# Side-chain swaps in a nanobody against a Roseateles DUF2917 protein

The target is a DUF2917 domain-containing protein from Roseateles.

Target sequence: MDSTITRTEITALPGSQRQQLELPASAASQLLKLRPGQRLLVQVSQGCLWLTRDGHLDDIFLPRGAQLQLQQAGNYRLGAFGPADAAVITSAL

Starting nanobody, numbered sequentially along the chain: QVQLQESGGGLVQAGGSLRLSCAVSGITVSDYFMYWYRQAPGKQRELVAIIAAGGSTYYADSAKGRFTISRDNTKNTVYLQMDNLKPEDTAVYYCNAFRGDDNYWGQGTQVTVSS

Predicted structure:
Amino acid sequence: MDSTITRTEITALPGSQRQQLELPASAASQLLKLRPGQRLLVQVSQGCLWLTRDGHLDDIFLPRGAQLQLQQAGNYRLGAFGPADAAVITSAL
Amino acid sequence: QVQLQESGGGLVQAGGSLRLSCAVSGITVSDYFMYWYRQAPGKQRELVAIIAAGGSTYYADSAKGRFTISRDNTKNTVYLQMDNLKPEDTAVYYCNAFRGDDNYWGQGTQVTVSS
Repeated sequence: MDSTITRTEITALPGSQRQQLELPASAASQLLKLRPGQRLLVQVSQGCLWLTRDGHLDDIFLPRGAQLQLQQAGNYRLGAFGPADAAVITSAL
Repeated sequence: QVQLQESGGGLVQAGGSLRLSCAVSGITVSDYFMYWYRQAPGKQRELVAIIAAGGSTYYADSAKGRFTISRDNTKNTVYLQMDNLKPEDTAVYYCNAFRGDDNYWGQGTQVTVSS
């Protein structure tokens, strides 16, 4: 099963706007674009997150309860690591 | 001062087993997400296994079914049991502790698997 997760761009809202993203293990990764000057907190609420940034070689793996602040502009791809579905909460900073 | 010290590496024949240890001081391992990574010469560092603060485990495809991450909270130590080793597993193995802004690495231990 391949549930298409249509994600493209984080809506830049003032303050601590939160969005929940579901990352099924069977689905393609979801694209998250971060513009210059934007900062985003990513918190893993379920499963394990596999996060990459286009043009960079190092993958980031974050299990449930972990968080990471994104501050470098670019295209990030978020997916589930392993057989379990993942979910994350993103918050504009 | 936080210190992560890996040990247990060495030379082993293909099909053999090793247990790596990561002795930790300065933090409590059960408060952190603990990782094993490895890096072969000329290759990117790659994830091997994770044990989350709550005890859940995650494995890279290359490790599933052969490697087991565990921890002993009384010794403040994380382990990687590696079974059915293959020449492709030859690498320096690194322990990593992560939580929020905290990201600590060990110095690594060499594992060499001969055919």

All structures and outcomes here are model-based predictions, and none has been tested experimentally.

## The CDR loops and the target's Pro63

Relative to the starting design, Y58W makes the nanobody a poorer predicted binder. Tyr58, in CDR2, rests against the target's Gly47, Cys48 and Pro63. With tryptophan there, no reliable binding pose emerges, perhaps because the larger double ring is awkward to fit against these small residues.

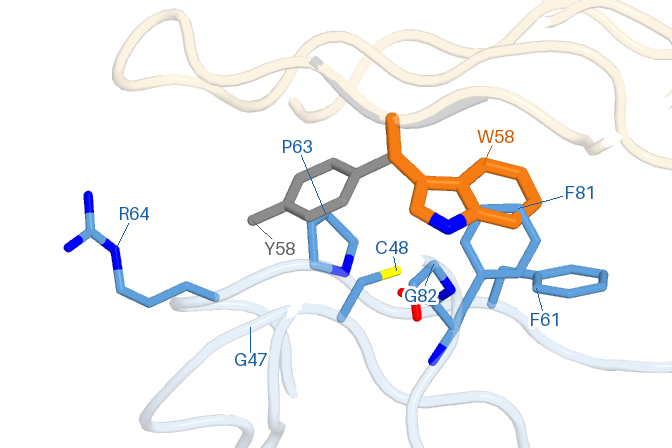
Y58W laid onto the earlier pose near the target's Gly47, Cys48 and Pro63, with the old side chain gray, the new one orange and target residues blue. The close-ups each come from a single predicted structure, whose polar contacts are dashed; the text counts only contacts that most of the models share.

The next candidate, F33L/A52K, brings a loss in predicted binding. Phe33 in CDR1 lies along the target from Pro63 to Ala66, and Ala52 in CDR2 also touches Pro63. The variant has no dependable pose. A long, positive lysine may be unwelcome so near the target's Arg64, but the two swaps cannot be judged separately.

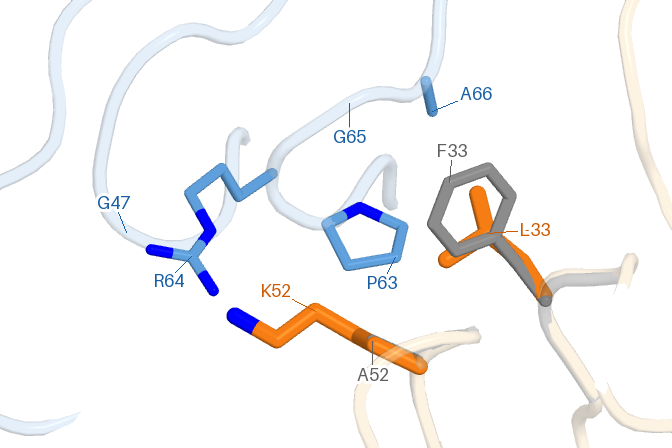
F33L/A52K laid onto the earlier pose beside the target's Pro63, Arg64, Gly65 and Ala66.

For modelled binding, Y58M is harmful. Methionine is hydrophobic but flexible, and lacks the flat face that tyrosine presents to the target's Gly47, Cys48 and Pro63. The complex becomes uncertain, suggesting that greasiness alone is not enough here.

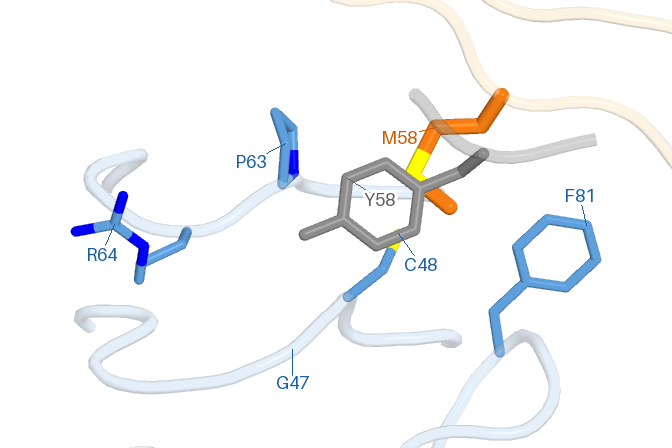
Y58M with the target's Gly47, Cys48, Pro63 and Phe81.

The Y59M/F98E variant is dropped, as it is predicted to bind worse. Tyr59 in CDR2 only grazes the target's Phe81, while Phe98 in CDR3 leans on the target's Leu62. No convincing pose remains. Putting a charge against leucine is a plausible cause, though the swap at 59 may contribute.

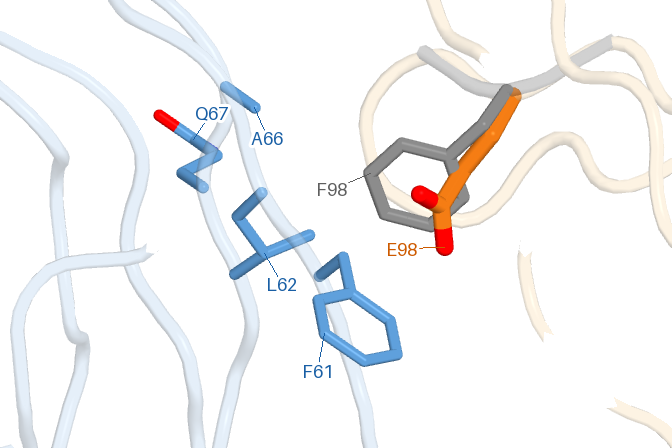
F98E laid onto the earlier pose near the target's Leu62 and Gln67.

F33A/F98Y makes the nanobody a better predicted binder and becomes the best design so far. Ala33 keeps the contact with the target's Pro63 but gives up Arg64, Gly65 and Ala66, while Tyr98 still sits on Leu62.

New hydrogen bonds appear elsewhere: the binder's Ser56 reaches the target's Arg64, and its Tyr58 reaches the backbone of Gly47 and Arg64. Removing a bulky ring may let CDR2 settle more snugly, although neither swap is tested alone.

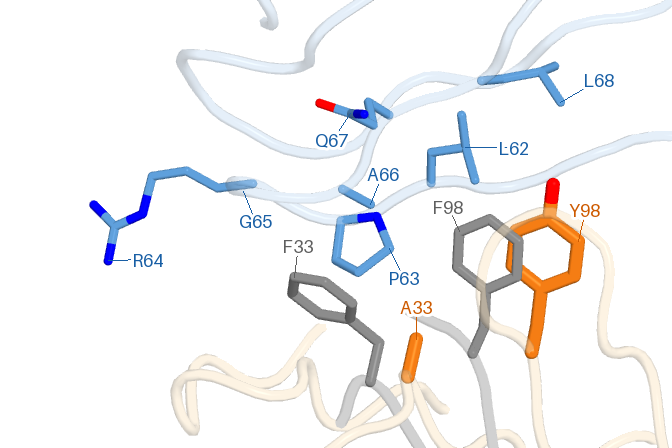
F33A/F98Y along the target's stretch from Leu62 to Leu68.

## The target's Phe61, Gly47 and Arg64

The computed consequence of Y35S is a large loss against the new best design. Tyr35 in CDR1 both packs against the target's Phe61 and hydrogen-bonds to its backbone, and with serine the nanobody has no trustworthy pose. Serine has a hydroxyl too, but is probably too short to deliver it, and offers no ring.

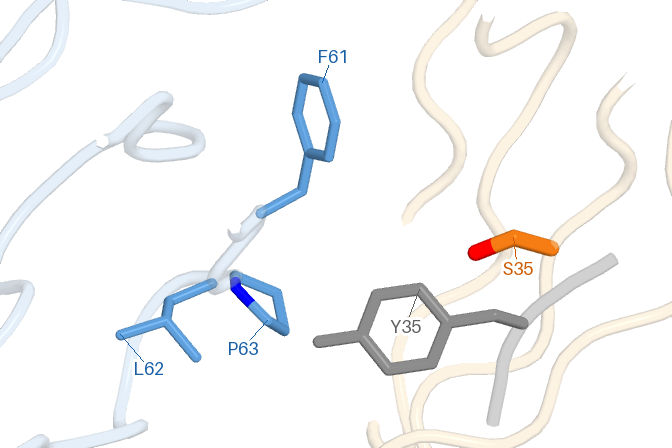
Y35S beside the target's Phe61, Leu62 and Pro63.

Y58D is very harmful to predicted binding. The binder's Tyr58 now combines its packing with hydrogen bonds to the target backbone at Gly47 and Arg64. Aspartate leaves the pose unresolved, plausibly because it removes the ring and puts a charge on a largely nonpolar patch.

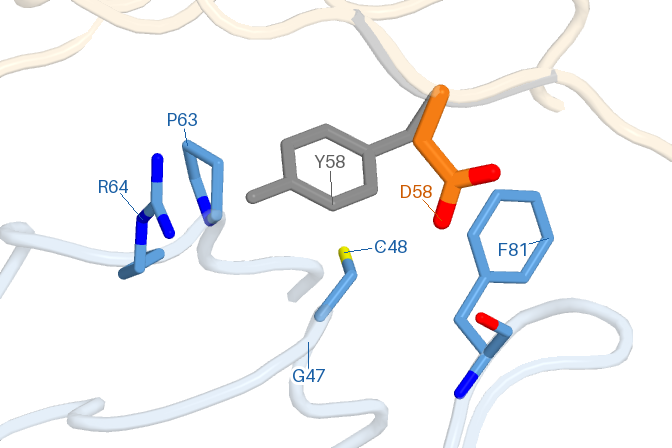
Y58D laid onto the earlier pose near the target's Gly47, Cys48, Pro63 and Arg64.

The G54D variant is a keeper, predicted to bind better than the best design so far. Gly54 in CDR2 has no lasting contact with the target, whereas Asp54 forms a salt bridge with the target's Arg64. The binder's Ser56 loses its hydrogen bond to that arginine, but the charge pair appears to be worth more. Aspartate seems to suit a spot where it has a positive partner.

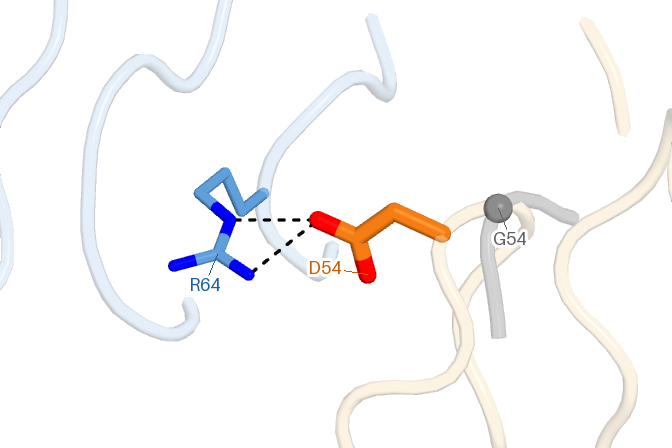
G54D with the target's Arg64.

## Binder position 58 and its target patch

Relative to the design carrying Asp54, Y58T gives a poorer predicted binder. In that design, Tyr58 covers the target's Gly47, Cys48, Pro63 and Phe81 and hydrogen-bonds to the Gly47 backbone. Threonine still touches Cys48 and Phe81, but loses Gly47 and Pro63 along with the hydrogen bond. It seems too small to span the patch.

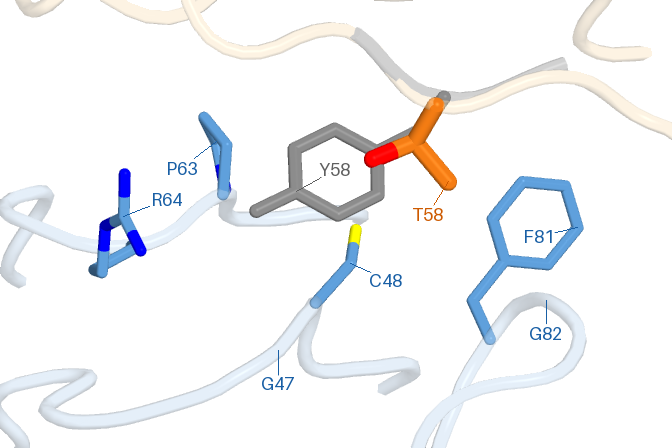
Y58T among the target's Gly47, Cys48, Pro63 and Phe81.

Y58F makes essentially no difference to modelled complex formation, so tyrosine stays. Phenylalanine gives up the hydrogen bond to the target's Gly47 but preserves the packing against Gly47, Cys48, Pro63 and Phe81. Set beside threonine, this suggests that the ring does most of the work at position 58 and that its hydroxyl is optional.

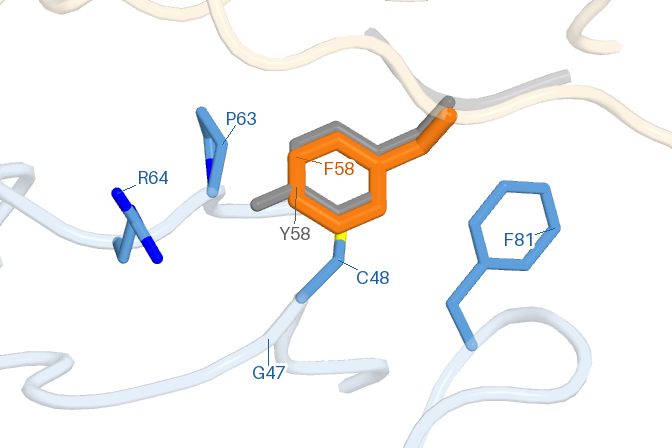
Y58F against the target's Gly47, Cys48, Pro63 and Phe81.

For predicted binding, Y58M/Y98F is severely damaging. It removes the ring at binder position 58 and the hydroxyl from Tyr98, which in the best design so far rests on the target's Leu62 and hydrogen-bonds to the Gln67 backbone. The pose can no longer be trusted. Methionine already hurt on its own, so this says little about the cost of Y98F.

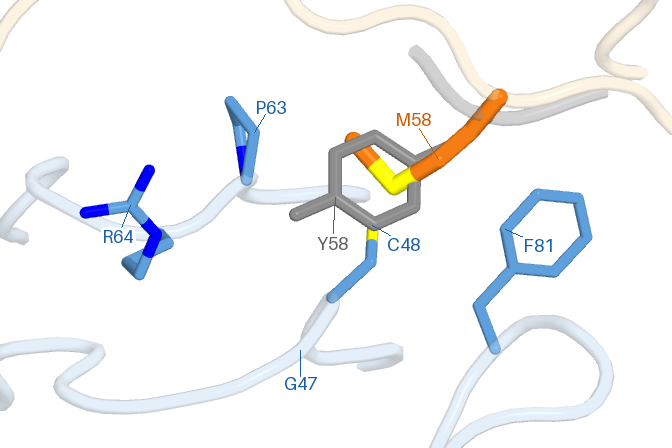
Y58M near the target's Gly47, Cys48, Pro63 and Phe81.

## Along the target from Phe61 to Gln69

The Y35F variant is set aside, with far worse predicted binding. The binder's Phe35 still packs against the target's Phe61, but cannot hydrogen-bond to its backbone. Phe61 lies in a strand, and pairing with its backbone may hold the nanobody in register. The same loss of a hydroxyl that is tolerated at position 58 is costly here.

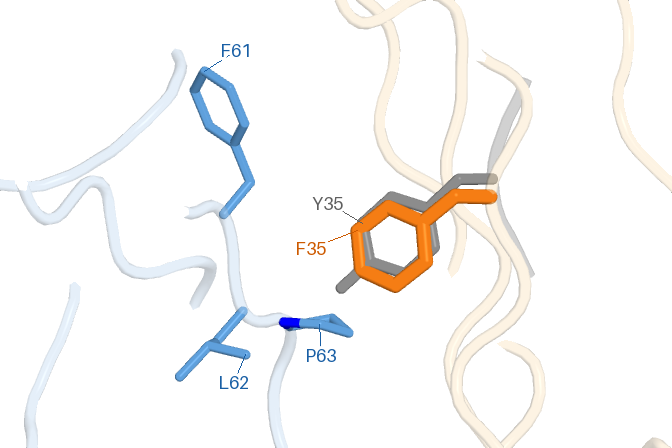
Y35F next to the target's Phe61, Leu62 and Pro63.

S56E/G100F makes the nanobody a better modelled binder, and both swaps are carried forward. Ser56 in CDR2 only brushes the target's Arg64, whereas the longer Glu56 lies against it and adds a salt bridge. In CDR3, Gly100 hardly reaches the target's Gln67, while Phe100 spreads across Leu41, Gln67, Leu68 and Gln69. Each swap turns a marginal contact into a fuller one, but this candidate cannot divide the credit.

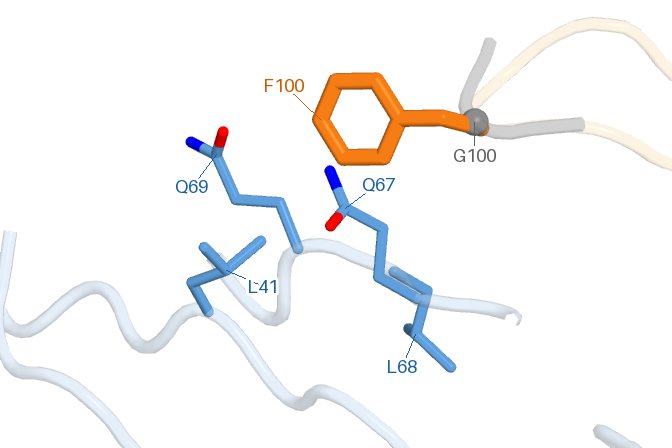
G100F with the target's Leu41, Gln67, Leu68 and Gln69.

D101P brings a further gain in predicted binding and joins the best design so far. Neither aspartate nor proline at this CDR3 position holds a steady contact with the target. The binder's Ile50 even loses touch with the target's Phe81, as does Phe100 with Leu41, so the contacts do not explain the gain. Proline might stiffen the loop in a useful shape, but that is a guess.

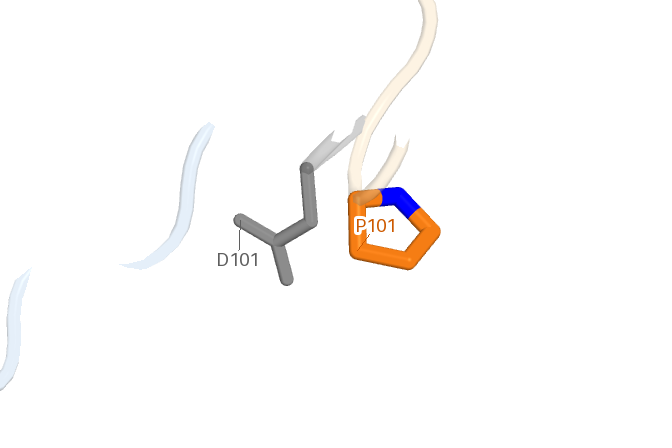
D101P, with no target residue close enough to be drawn.

F100G is harmful to computed binding. The binder's Phe100 lies on the target's Gln67 and Gln69, and going back to glycine leaves only a faint touch on Gln67. Because Glu56 stays in place, this swap shows that Phe100 contributes in its own right. Its ring probably helps by covering the strand's surface, and glycine may also loosen the loop.

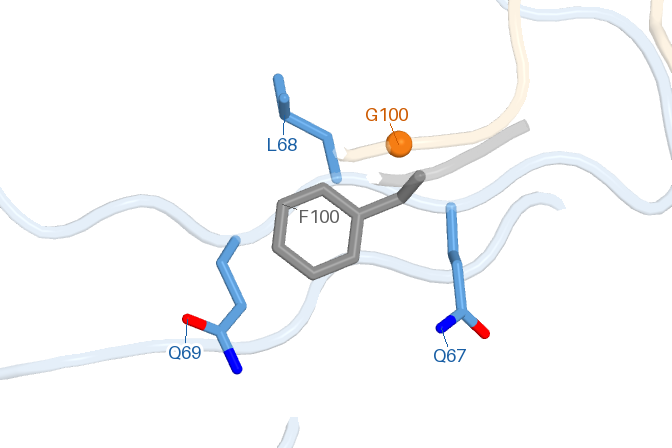
F100G beside the target's Gln67, Leu68 and Gln69.

## The framework-side face of CDR1 and CDR2

The I50F/F100W variant is dropped, as it is expected to bind far worse. Ile50 in CDR2 sits against the target's Pro63, and Phe100 against Gln67 and Gln69. With both enlarged, no credible pose is found. Crowding near Pro63, which several binder residues already share, is one possibility, but the tryptophan could also be responsible.

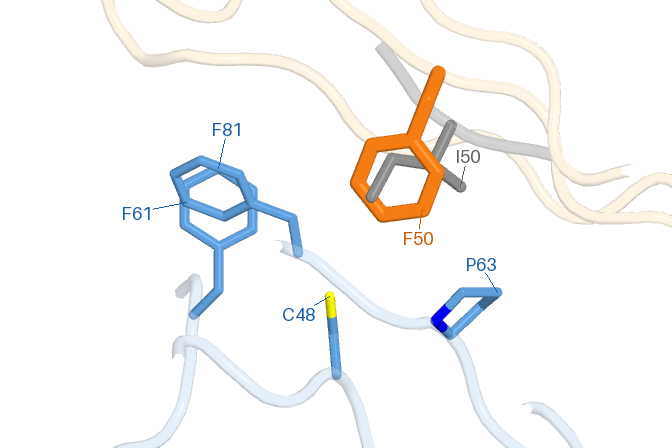
I50F among the target's Cys48, Phe61, Pro63 and Phe81.

Relative to the best design so far, Y58W/Y59M gives a much poorer predicted binder. Trp58 touches the same target residues as tyrosine (Gly47, Cys48, Pro63 and Phe81) but lacks the hydrogen bond to Gly47. Met59, like Tyr59, only skims Phe81.

Phenylalanine did without that hydrogen bond, so the contacts alone do not account for the drop. A poor fit of the larger ring would agree with the first candidate, though Y59M may share the blame.

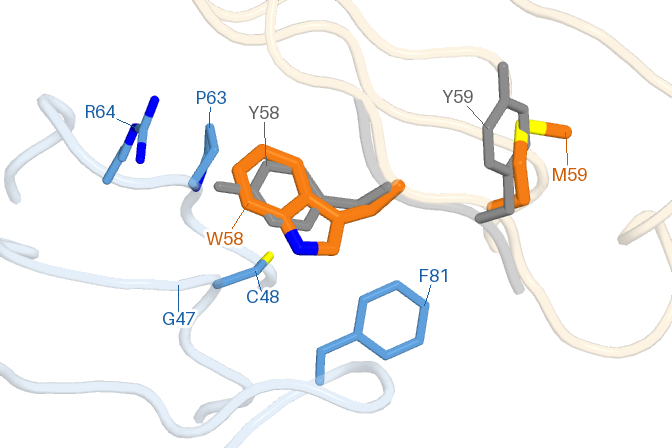
Y58W/Y59M near the target's Gly47, Cys48, Pro63 and Phe81.

Y35F, tried again in the design carrying Glu56, Phe100 and Pro101, brings a loss in predicted binding. As before, the ring stays on the target's Phe61 and the backbone hydrogen bond disappears. The penalty is less severe this time, but the added swaps do not make the hydroxyl dispensable.

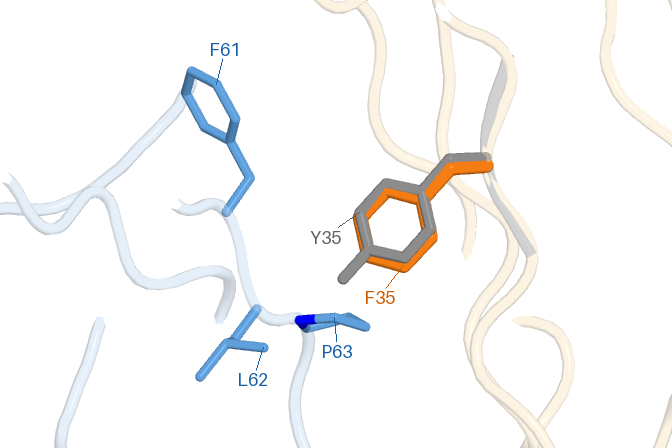
Y35F with the target's Phe61, Leu62 and Pro63.

## What the target wants from a binder

The best design overall carries F33A/G54D/S56E/F98Y/G100F/D101P. It is predicted to bind far better than the starting nanobody, and its interface is modelled with confidence.

Final sequence: QVQLQESGGGLVQAGGSLRLSCAVSGITVSDYAMYWYRQAPGKQRELVAIIAADGETYYADSAKGRFTISRDNTKNTVYLQMDNLKPEDTAVYYCNAYRFPDNYWGQGTQVTVSS

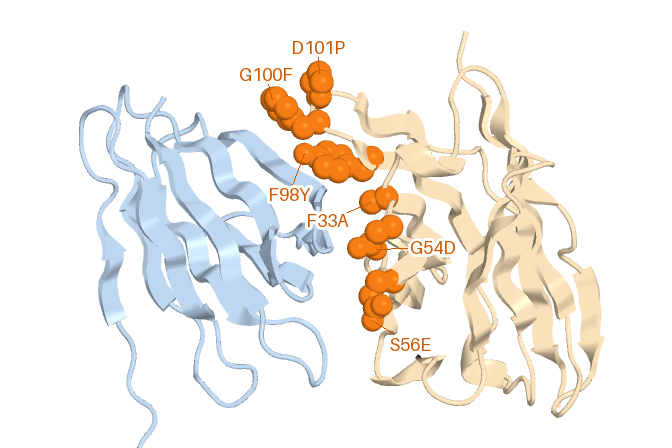
The whole final complex, with the target pale blue, the binder pale orange and the side chains that differ from the start as orange spheres.

At the center, the predictions favor close packing around the target's Phe61 and Pro63. The binder's Ala33, Ile50 and Ala52 gather on Pro63, and its framework Leu47 meets Phe61 and Phe81. Binder position 35 wants tyrosine, for both its ring and its hydrogen bond to the Phe61 backbone. Position 58 wants a single aromatic ring, tyrosine or phenylalanine, across the target's Gly47, Cys48, Pro63 and Phe81.

Around that center, they favor negative charge facing the target's Arg64, supplied by Asp54 and Glu56, with the clearer evidence for Asp54. In CDR3, they favor Tyr98 on the target's Leu62 and the Gln67 backbone, Phe100 over Gln67 and Gln69, and Pro101, which helps without a steady contact. Ala33 and Tyr98 are supported only as a pair.

The predictions argue against removing the hydroxyl at binder position 35, and against small, charged, flexible or oversized side chains at 58. Lysine at 52, glutamate at 98, phenylalanine at 50 and tryptophan at 100 also call for caution, although each fares badly only alongside another swap.